# Reading mutations in a minibinder against ribosomal protein uL29

The target is the bacterial large ribosomal subunit protein uL29.

Target sequence: MKAAELKELSLDELTRKAGELRENLFNLKIRRRAGTLESVSDVTKNKRDLARILTLLTQKTGSSKAQRKAAQRQQPSAAAEKKDQP

Starting minibinder: MSRRERRFRRAERELKRMMLILFEKIIRSGDISRRTRREARRLKRGLRRGELSAEYFAYELMDIMIRIPFSVSSERSLLRFQRYFRRFKRASQ

Backbone model:
């Protein structure tokens, strides 16, 4: 995805995209360990895209991890889990 | 509680259990930096307290695991975590 297109994405969209890239990188790491990774360039490309997205997230909020934490608030578990969990 | 909510809560609980196991393995490893170990301890504590979504902790765990040596976790453990995460994501849709 082009940098210009990434800049137009909302905070929520960038956060979702970052998660997808982290999933992709994790899957590629597993394939590499298993000896089934066909293209090392996919790892490099995903790392570059993720770094770009994380930079944009920092620019929009002034903090890279704290703002991702806020975007990932306790959505489905906050109220219900409090009652049903020990 | 709806059928969808039950599937989500079960998937979330299973994913959290797996993540706690992996965080502990990372914390006990000798092949990681002190900074990474402190980060893993902080994340494990937050996960136990339920301070943030399981999705948040899953992505933070992935980020750590991408950066650390394979010696810290077995392929089988990584695949199991990935399977639980995928199930959790499906249940959250």
């Amino acid at each position: 995805m082009k940098a210009a297109e990434l800049k137009e994405l909302s905070l929520d969209e960038l956060t979702r995209k970052a998660g997808e890239l982290r999933e992709n990188l994790f899957n590629l790491k597993i394939r590499r360990r298993a000896g089934t990774l066909e293209s090392v360039s996919d790892v490099t490309k995903n790392k570059r895209d993720l770094a770009r997205i994380l930079t944009l997230l920092t620019q929009k909020t002034g903090s890279s991890k704290a703002q991702r934490k806020a975007a990932q608030r306790q959505q489905p578990s906050a109220a219900a889990e409090k009652k049903d969990q020990p | 509680m709806s059928r969808r909510e039950r599937r989500f809560r079960r998937a979330e609980r299973e994913l959290k259990r797996m993540m706690l196991i992996l965080f502990e393995k990372i914390i006990r490893s000798g092949d990681i930096s002190r900074r990474t170990r402190r980060e893993a301890r902080r994340l494990k504590r937050g996960l136990r307290r339920g301070e943030l979504s399981a999705e948040y902790f899953a992505y933070e765990l992935m980020d750590i695991m991408i950066r650390i040596p394979f010696s810290v976790s077995s392929e089988r453990s990584l695949l199991r975590f990935q399977r639980y995460f995928r199930r959790f994501k499906r249940a959250s849709q």

Nothing here is measured: every structure and every effect on binding is a model's prediction.

## 1. Glu51His

With Glu51His, in a binder loop, predicted binding is essentially unchanged. Neither side chain keeps a steady contact with the target, so removing the negative charge seems to matter little. Binder Ile66 gains a backbone hydrogen bond to target Lys29, without evident benefit. The starting design remains the incumbent, the best design so far and the base for the next variant.

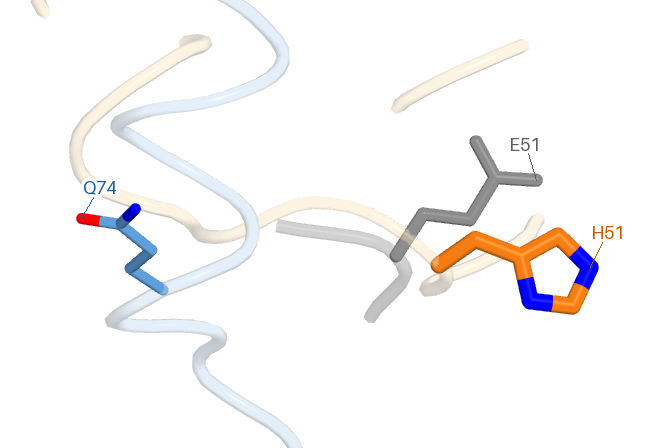
Glu51His near target Gln74, with the old side chain gray, the new one orange and the target blue. The close-ups each come from a single predicted structure, whose polar contacts are dashed; the discussion ignores those that don't recur across predictions.

## 2. Phe70Asp

The loop mutation Phe70Asp comes out ahead in the prediction. The phenylalanine lies against target Lys29 and Arg33, whereas the aspartate forms salt bridges with both and retains the packing and backbone hydrogen bond to Arg33. Pairing an acid with this basic patch plausibly helps, although the pose also shifts and brings binder Leu78 against the same arginine. Asp70 is carried forward.

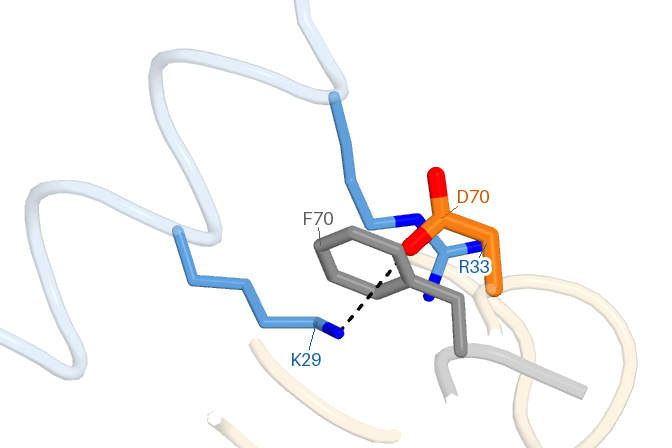
Phe70Asp with target Lys29 and Arg33.

## 3. Glu75Asp

Shortening an acid in binder helix 4, Glu75Asp, leaves the variant about level by the score. Glutamate rests on target Ala34; in a shifted pose, aspartate meets target Arg33 and forms a salt bridge, while binder Ser73 adds a hydrogen bond to it. That arginine already pairs with binder Asp70, so further partners may add little. Glu75 stays.

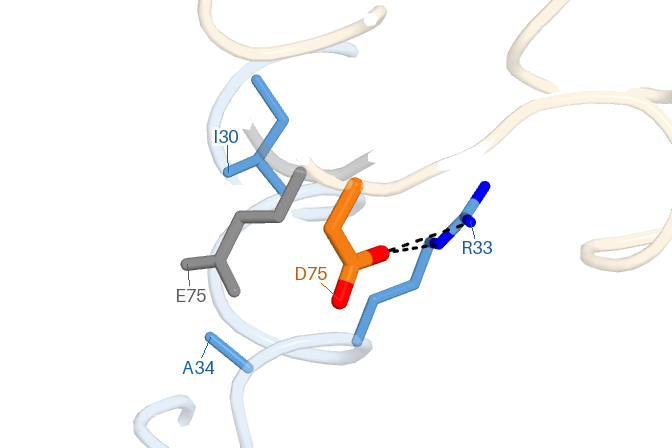
Glu75Asp beside target Ile30, Arg33 and Ala34.

## 4. Tyr59Ser

Tyr59Ser, in binder helix 3, makes no real difference to predicted binding. The ring covers target Gly19 and Arg22, while the much smaller serine hydrogen-bonds to Arg22. As the pose adjusts, binder Ile66 also settles against that arginine, and these new contacts may offset the lost packing. The incumbent keeps its tyrosine.

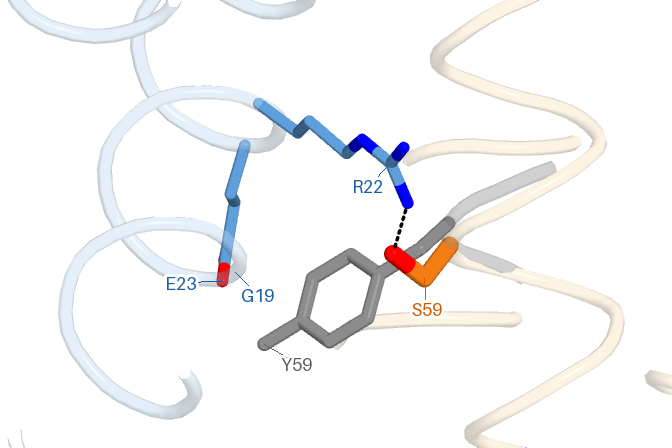
Tyr59Ser with target Gly19, Arg22 and Glu23.

## 5. Glu5Ala

Predicted binding is about the same after Glu5Ala, in binder helix 1. The pose moves, but neither residue has a lasting contact with the target, which fits a position outside the interface. The mutation is not kept.

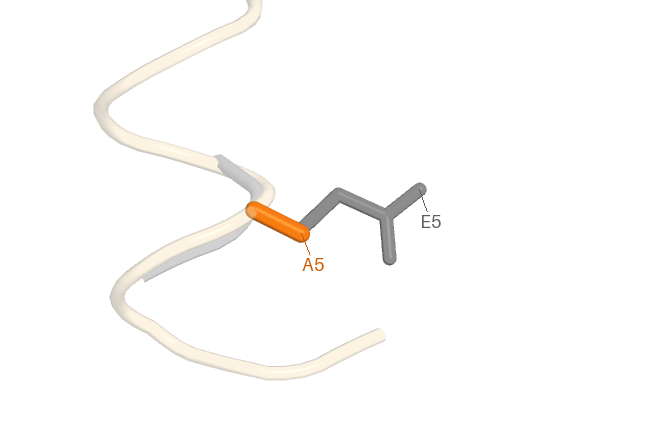
Glu5Ala, with the old binder overlaid on the new pose and no target residue near enough to draw.

## 6. Tyr59Thr, Met62Gln and Ser74Gln

This variant combines Tyr59Thr and Met62Gln in helix 3 with Ser74Gln in a loop, and is far inferior by the score. Binder Thr59 still touches target Arg22 but not Gly19. Binder residue 62 trades target Glu23 for Arg22 while staying on Phe26, and residue 74 only grazes target Arg33 either way.

The pose shifts, and among other rearrangements binder Ser73 and Leu78 lose their contacts with target Arg33. A polar amide may suit the target's Phe26 ring less well than methionine does, but no single mutation can be blamed. All three are dropped.

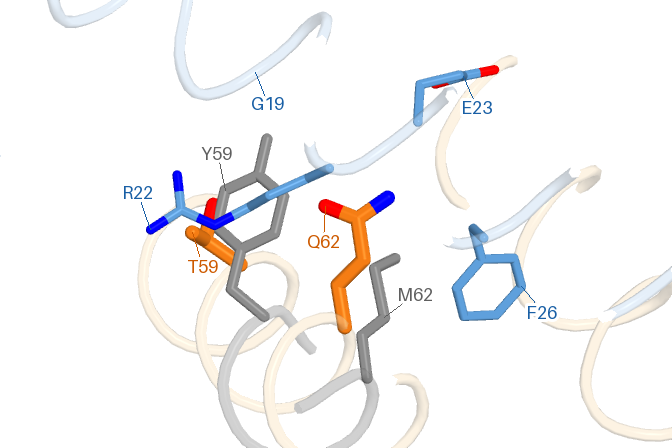
Met62Gln and Tyr59Thr with target Gly19, Arg22, Glu23 and Phe26.

## 7. Ser73Leu

Predicted binding is improved by the loop mutation Ser73Leu. Serine and leucine both make a backbone hydrogen bond to target Arg33, and although the pose shifts, no new interaction appears. The contacts do not explain the gain. Leu73 joins Asp70 in the incumbent.

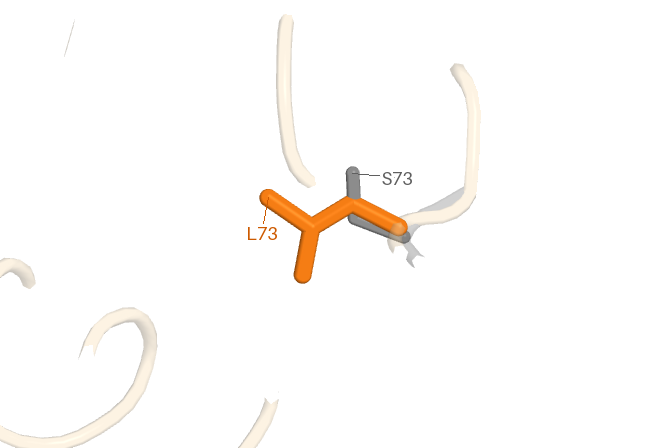
Ser73Leu, with the old binder placed on the new pose and no target residue within drawing range.

## 8. Met62Ser, Glu75Ile and Arg86Tyr

Met62Ser in helix 3, together with Glu75Ile and Arg86Tyr in helix 4, comes out far behind in the prediction. Binder Ser62 reaches target Phe26 but no longer Glu23. Binder residue 75 moves from target Ala34 to Arg33, and Tyr86 hydrogen-bonds to target Asn27, which the old arginine only brushes.

In the altered pose, binder Ile66 and Leu78 both leave target Phe26. Poorer burial of that ring is a plausible cause, and this is the second heavy loss involving binder Met62, though neither isolates it. The incumbent stands.

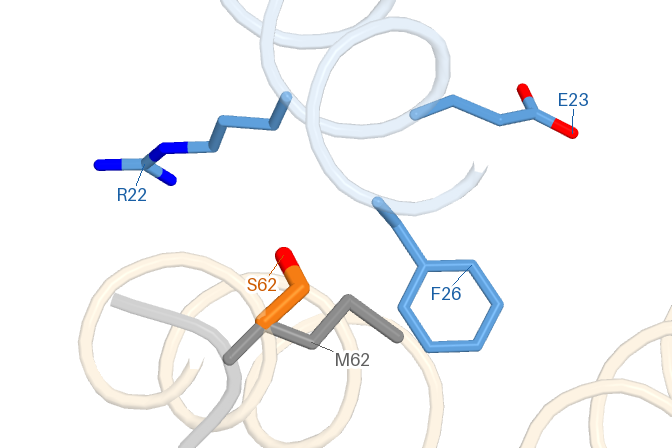
Met62Ser with target Arg22, Glu23 and Phe26.

## 9. Glu60Asp, Leu78Thr and Gln82Phe

With Glu60Asp in helix 3 and Leu78Thr and Gln82Phe in helix 4, predicted binding is sharply reduced. The shorter acid at binder position 60 loses the salt bridges to target Arg22 and Arg68. Binder Thr78 keeps target Phe26 and Ile30 but falls short of Arg33. Binder Phe82 spreads over target Glu23, Phe26, Asn27 and Ile30, yet cannot make glutamine's hydrogen bond to Asn27.

Any of these losses, or the accompanying shift in pose, could contribute. None of the mutations is retained.

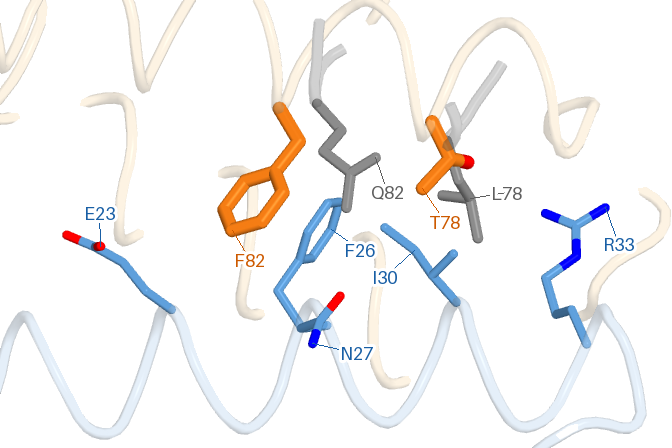
Gln82Phe and Leu78Thr with target Glu23, Phe26, Asn27, Ile30 and Arg33.

## 10. Asp70Tyr, Leu73Glu and Ser74Trp

Three mutations in one binder loop, Asp70Tyr, Leu73Glu and Ser74Trp, give a variant that is much inferior by the score. Tyrosine lies against target Arg33 and hydrogen-bonds to it, but has no charge to sustain the salt bridges with target Lys29 and Arg33. Neither the glutamate nor the tryptophan finds a steady partner.

The pose changes, and the backbone hydrogen bonds from binder residue 73 to target Arg33 and from binder Met65 to target Lys29 disappear. The combination appears to loosen the hold on this basic patch, and it is discarded.

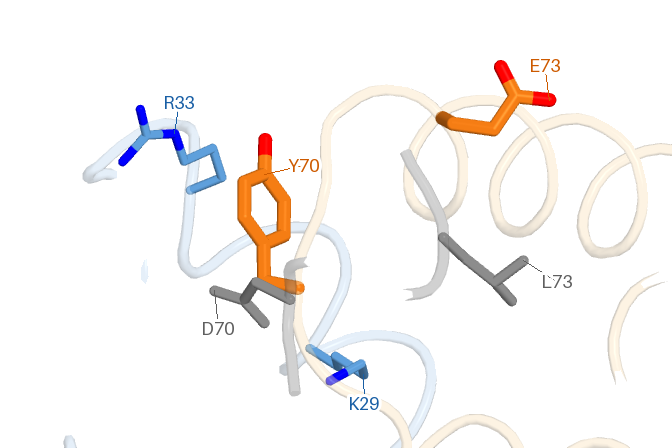
Asp70Tyr and Leu73Glu with target Lys29 and Arg33.

## 11. Glu55Leu, Met65Ile and Gln82Val

Glu55Leu and Met65Ile in helix 3, plus Gln82Val in helix 4, fall far behind the incumbent in the prediction. Binder Leu55 meets target Gln75, where glutamate only skims Gln72, and binder Ile65 preserves methionine's contacts. Binder Val82 keeps target Phe26 but gives up Ile30 and the hydrogen bond to Asn27.

Binder Leu79 also leaves target Ile30, and binder Asp70 loses its salt bridge to target Arg33. The short, nonpolar valine is a reasonable suspect, but it is not tested alone. The variant is set aside.

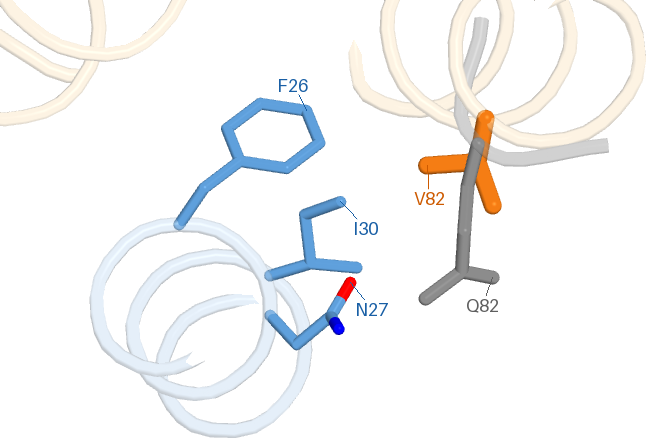
Gln82Val with target Phe26, Asn27 and Ile30.

## 12. Glu60Gly, Ile66Leu and Leu78Tyr

The variant carrying Glu60Gly and Ile66Leu in helix 3 and Leu78Tyr in helix 4 is superior by the score. Binder Tyr78 keeps leucine's contacts with target Phe26, Ile30 and Arg33 and extends to Lys29. Binder Leu66 stays on target Leu25 and exchanges Phe26 for Lys29, with which it also makes a backbone hydrogen bond. In the new pose, binder Tyr59 touches and hydrogen-bonds to target Glu23, and binder Met62 reaches target Arg22.

Glycine forfeits the salt bridges to target Arg22 and Arg68, and binder Asp70 loses its bridge to target Lys29. Broader packing may outweigh these losses, which also suggests that the missing bridges at position 60 do not alone explain variant 9. All three mutations enter the incumbent, with the credit belonging to the set.

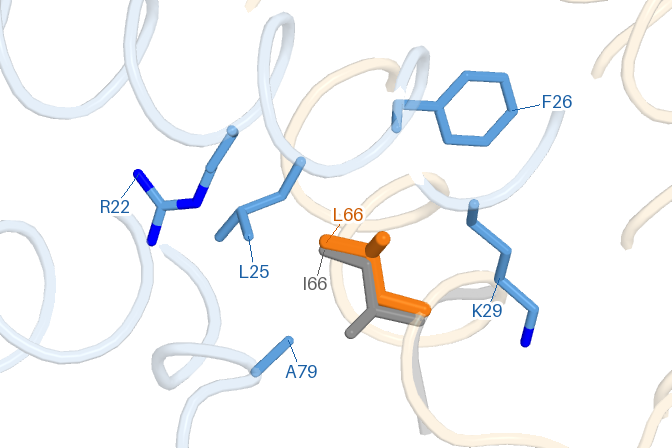
Ile66Leu with target Arg22, Leu25, Phe26 and Lys29, the old binder overlaid on the new pose.

## 13. Gly60Val, Pro69Tyr and Asp70Gln

Predicted binding is greatly reduced when Gly60Val in helix 3 accompanies the loop mutations Pro69Tyr and Asp70Gln. In the incumbent, Gly60 and Pro69 have no steady target partner, while Asp70 forms salt bridges with target Arg32 and Arg33. The variant cannot be placed reliably on the target, so its contacts are unknown. Losing both a charge and a loop-stiffening proline could matter, but that is conjecture. The incumbent is kept.

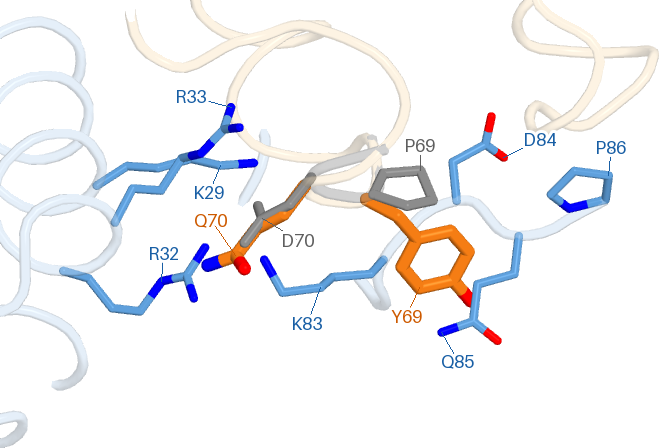
Asp70Gln and Pro69Tyr laid onto the earlier design's pose, with target residues including Lys29, Arg32 and Arg33.

## 14. Asp31Val, Ser33Arg and Asp70Trp

The binder loop mutations Asp31Val, Ser33Arg and Asp70Trp leave predicted binding roughly unchanged. Binder positions 31 and 33 make no steady target contact before or after. Tryptophan lies against target Lys29 and Arg33, in place of aspartate's salt bridges and backbone hydrogen bond, and the shifted pose takes binder Leu73 and Tyr78 off target Arg33.

A large ring against long basic side chains may compensate, so an acid is not the only workable choice at position 70. With no gain, the incumbent retains Asp70.

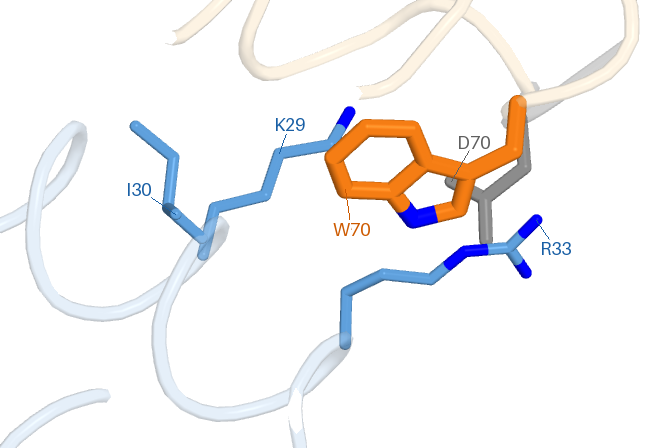
Asp70Trp with target Lys29, Ile30 and Arg33, the old binder superimposed on the new pose.

## 15. Tyr78Gln

Tyr78Gln, in binder helix 4, is far inferior by the score. Glutamine still touches target Phe26 and Ile30 and hydrogen-bonds to Arg33, but lacks the ring's packing against Lys29 and Arg33. As the pose shifts, binder Tyr59 leaves target Glu23, binder Met62 leaves target Arg22, and binder Arg42 nears the like-charged target Arg68.

This single mutation shows that position 78 matters to the prediction, probably because a bulky, largely nonpolar side chain helps seat both helices. Tyr78 stays.

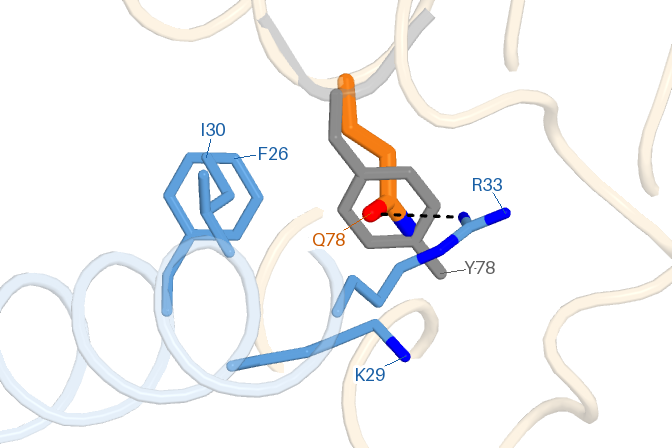
Tyr78Gln with target Phe26, Lys29, Ile30 and Arg33, the old binder overlaid on the new pose.

## 16. Ser33Lys

Ser33Lys, in a binder loop, roughly ties with the incumbent in the prediction. Neither serine nor lysine engages the target steadily, much like the arginine tried here in variant 14. The added charge appears to have no partner and is not adopted.

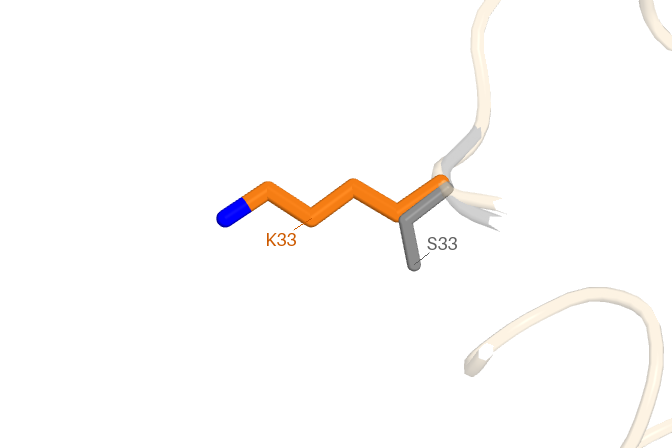
Ser33Lys, with the old binder set on the new pose and no target residue close enough to show.

## 17. Asp31Met

After Asp31Met, also in a binder loop, predicted binding is effectively unchanged. Neither residue holds a contact with the target, so the hydrophobic side chain presumably has no target surface to bury. Asp31 remains.

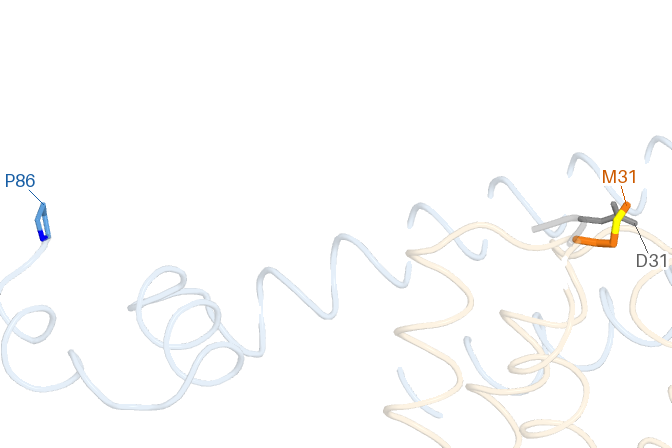
Asp31Met with target Pro86.

## 18. Gln82Arg

Gln82Arg, in binder helix 4, is about even with the incumbent by the score. Arginine preserves the hydrogen bond to target Asn27 and the packing against Ile30, though not against Phe26. The pose shifts, bringing binder Leu52 onto target Gln72 and letting binder Ser53 hydrogen-bond to the backbone of target Ala71.

Unlike the phenylalanine and valine tried here, arginine shares glutamine's long, polar character, which may be why it is tolerated. Gln82 is kept.

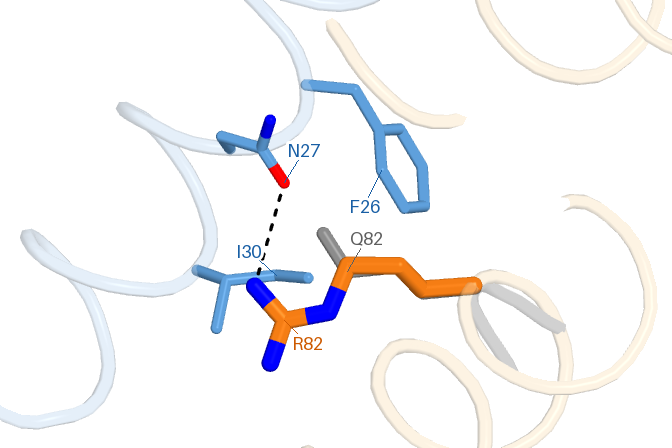
Gln82Arg with target Phe26, Asn27 and Ile30, the old binder placed on the new pose.

## The final design and what the predictions favor

The best design overall is variant 12, which carries Glu60Gly, Ile66Leu, Phe70Asp, Ser73Leu and Leu78Tyr. It is far superior to the start by the score, and its interface is predicted with confidence.

Final sequence: MSRRERRFRRAERELKRMMLILFEKIIRSGDISRRTRREARRLKRGLRRGELSAEYFAYGLMDIMLRIPDSVLSERSYLRFQRYFRRFKRASQ

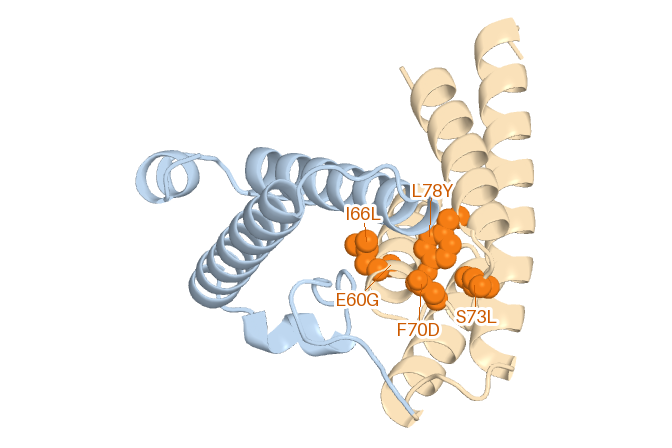
The whole final complex, with the target pale blue, the binder pale orange and the side chains that differ from the start as orange spheres.

The predictions favor a binder that lays helices 3 and 4 and their connecting loop along the target's helical stretch from Gly19 to Ala34. At its center, target Leu25, Phe26 and Ile30 suit hydrophobic partners: binder Met62, Met65, Leu66, Tyr78, Leu79 and Phe81. The clearest evidence is at position 78, where tyrosine is strongly preferred to glutamine.

Around this core, a long polar side chain at binder position 82, glutamine or arginine, hydrogen-bonds to target Asn27. Binder Asp63 pairs with target Arg22, and binder Tyr59 and Phe85 cover target Glu23, although serine is tolerated at 59 in an earlier design. Target Lys29 and Arg33 hydrogen-bond through backbone contacts at binder positions 65, 66, 68, 70 and 73. Facing this basic patch, aspartate is favored over phenylalanine at 70, with tryptophan tolerated in one combination. Leucine is favored over serine at 73, for reasons the contacts leave open.

The predictions argue against glutamine at 78. Less firmly, because the mutations come in groups, they also disfavor small or polar residues at 62, nonpolar residues at 82, and several simultaneous changes in the loop around 70. Salt bridges from position 60 appear dispensable, and the mutations tried away from the interface, at binder positions 5, 31, 33 and 51, bring no predicted gain.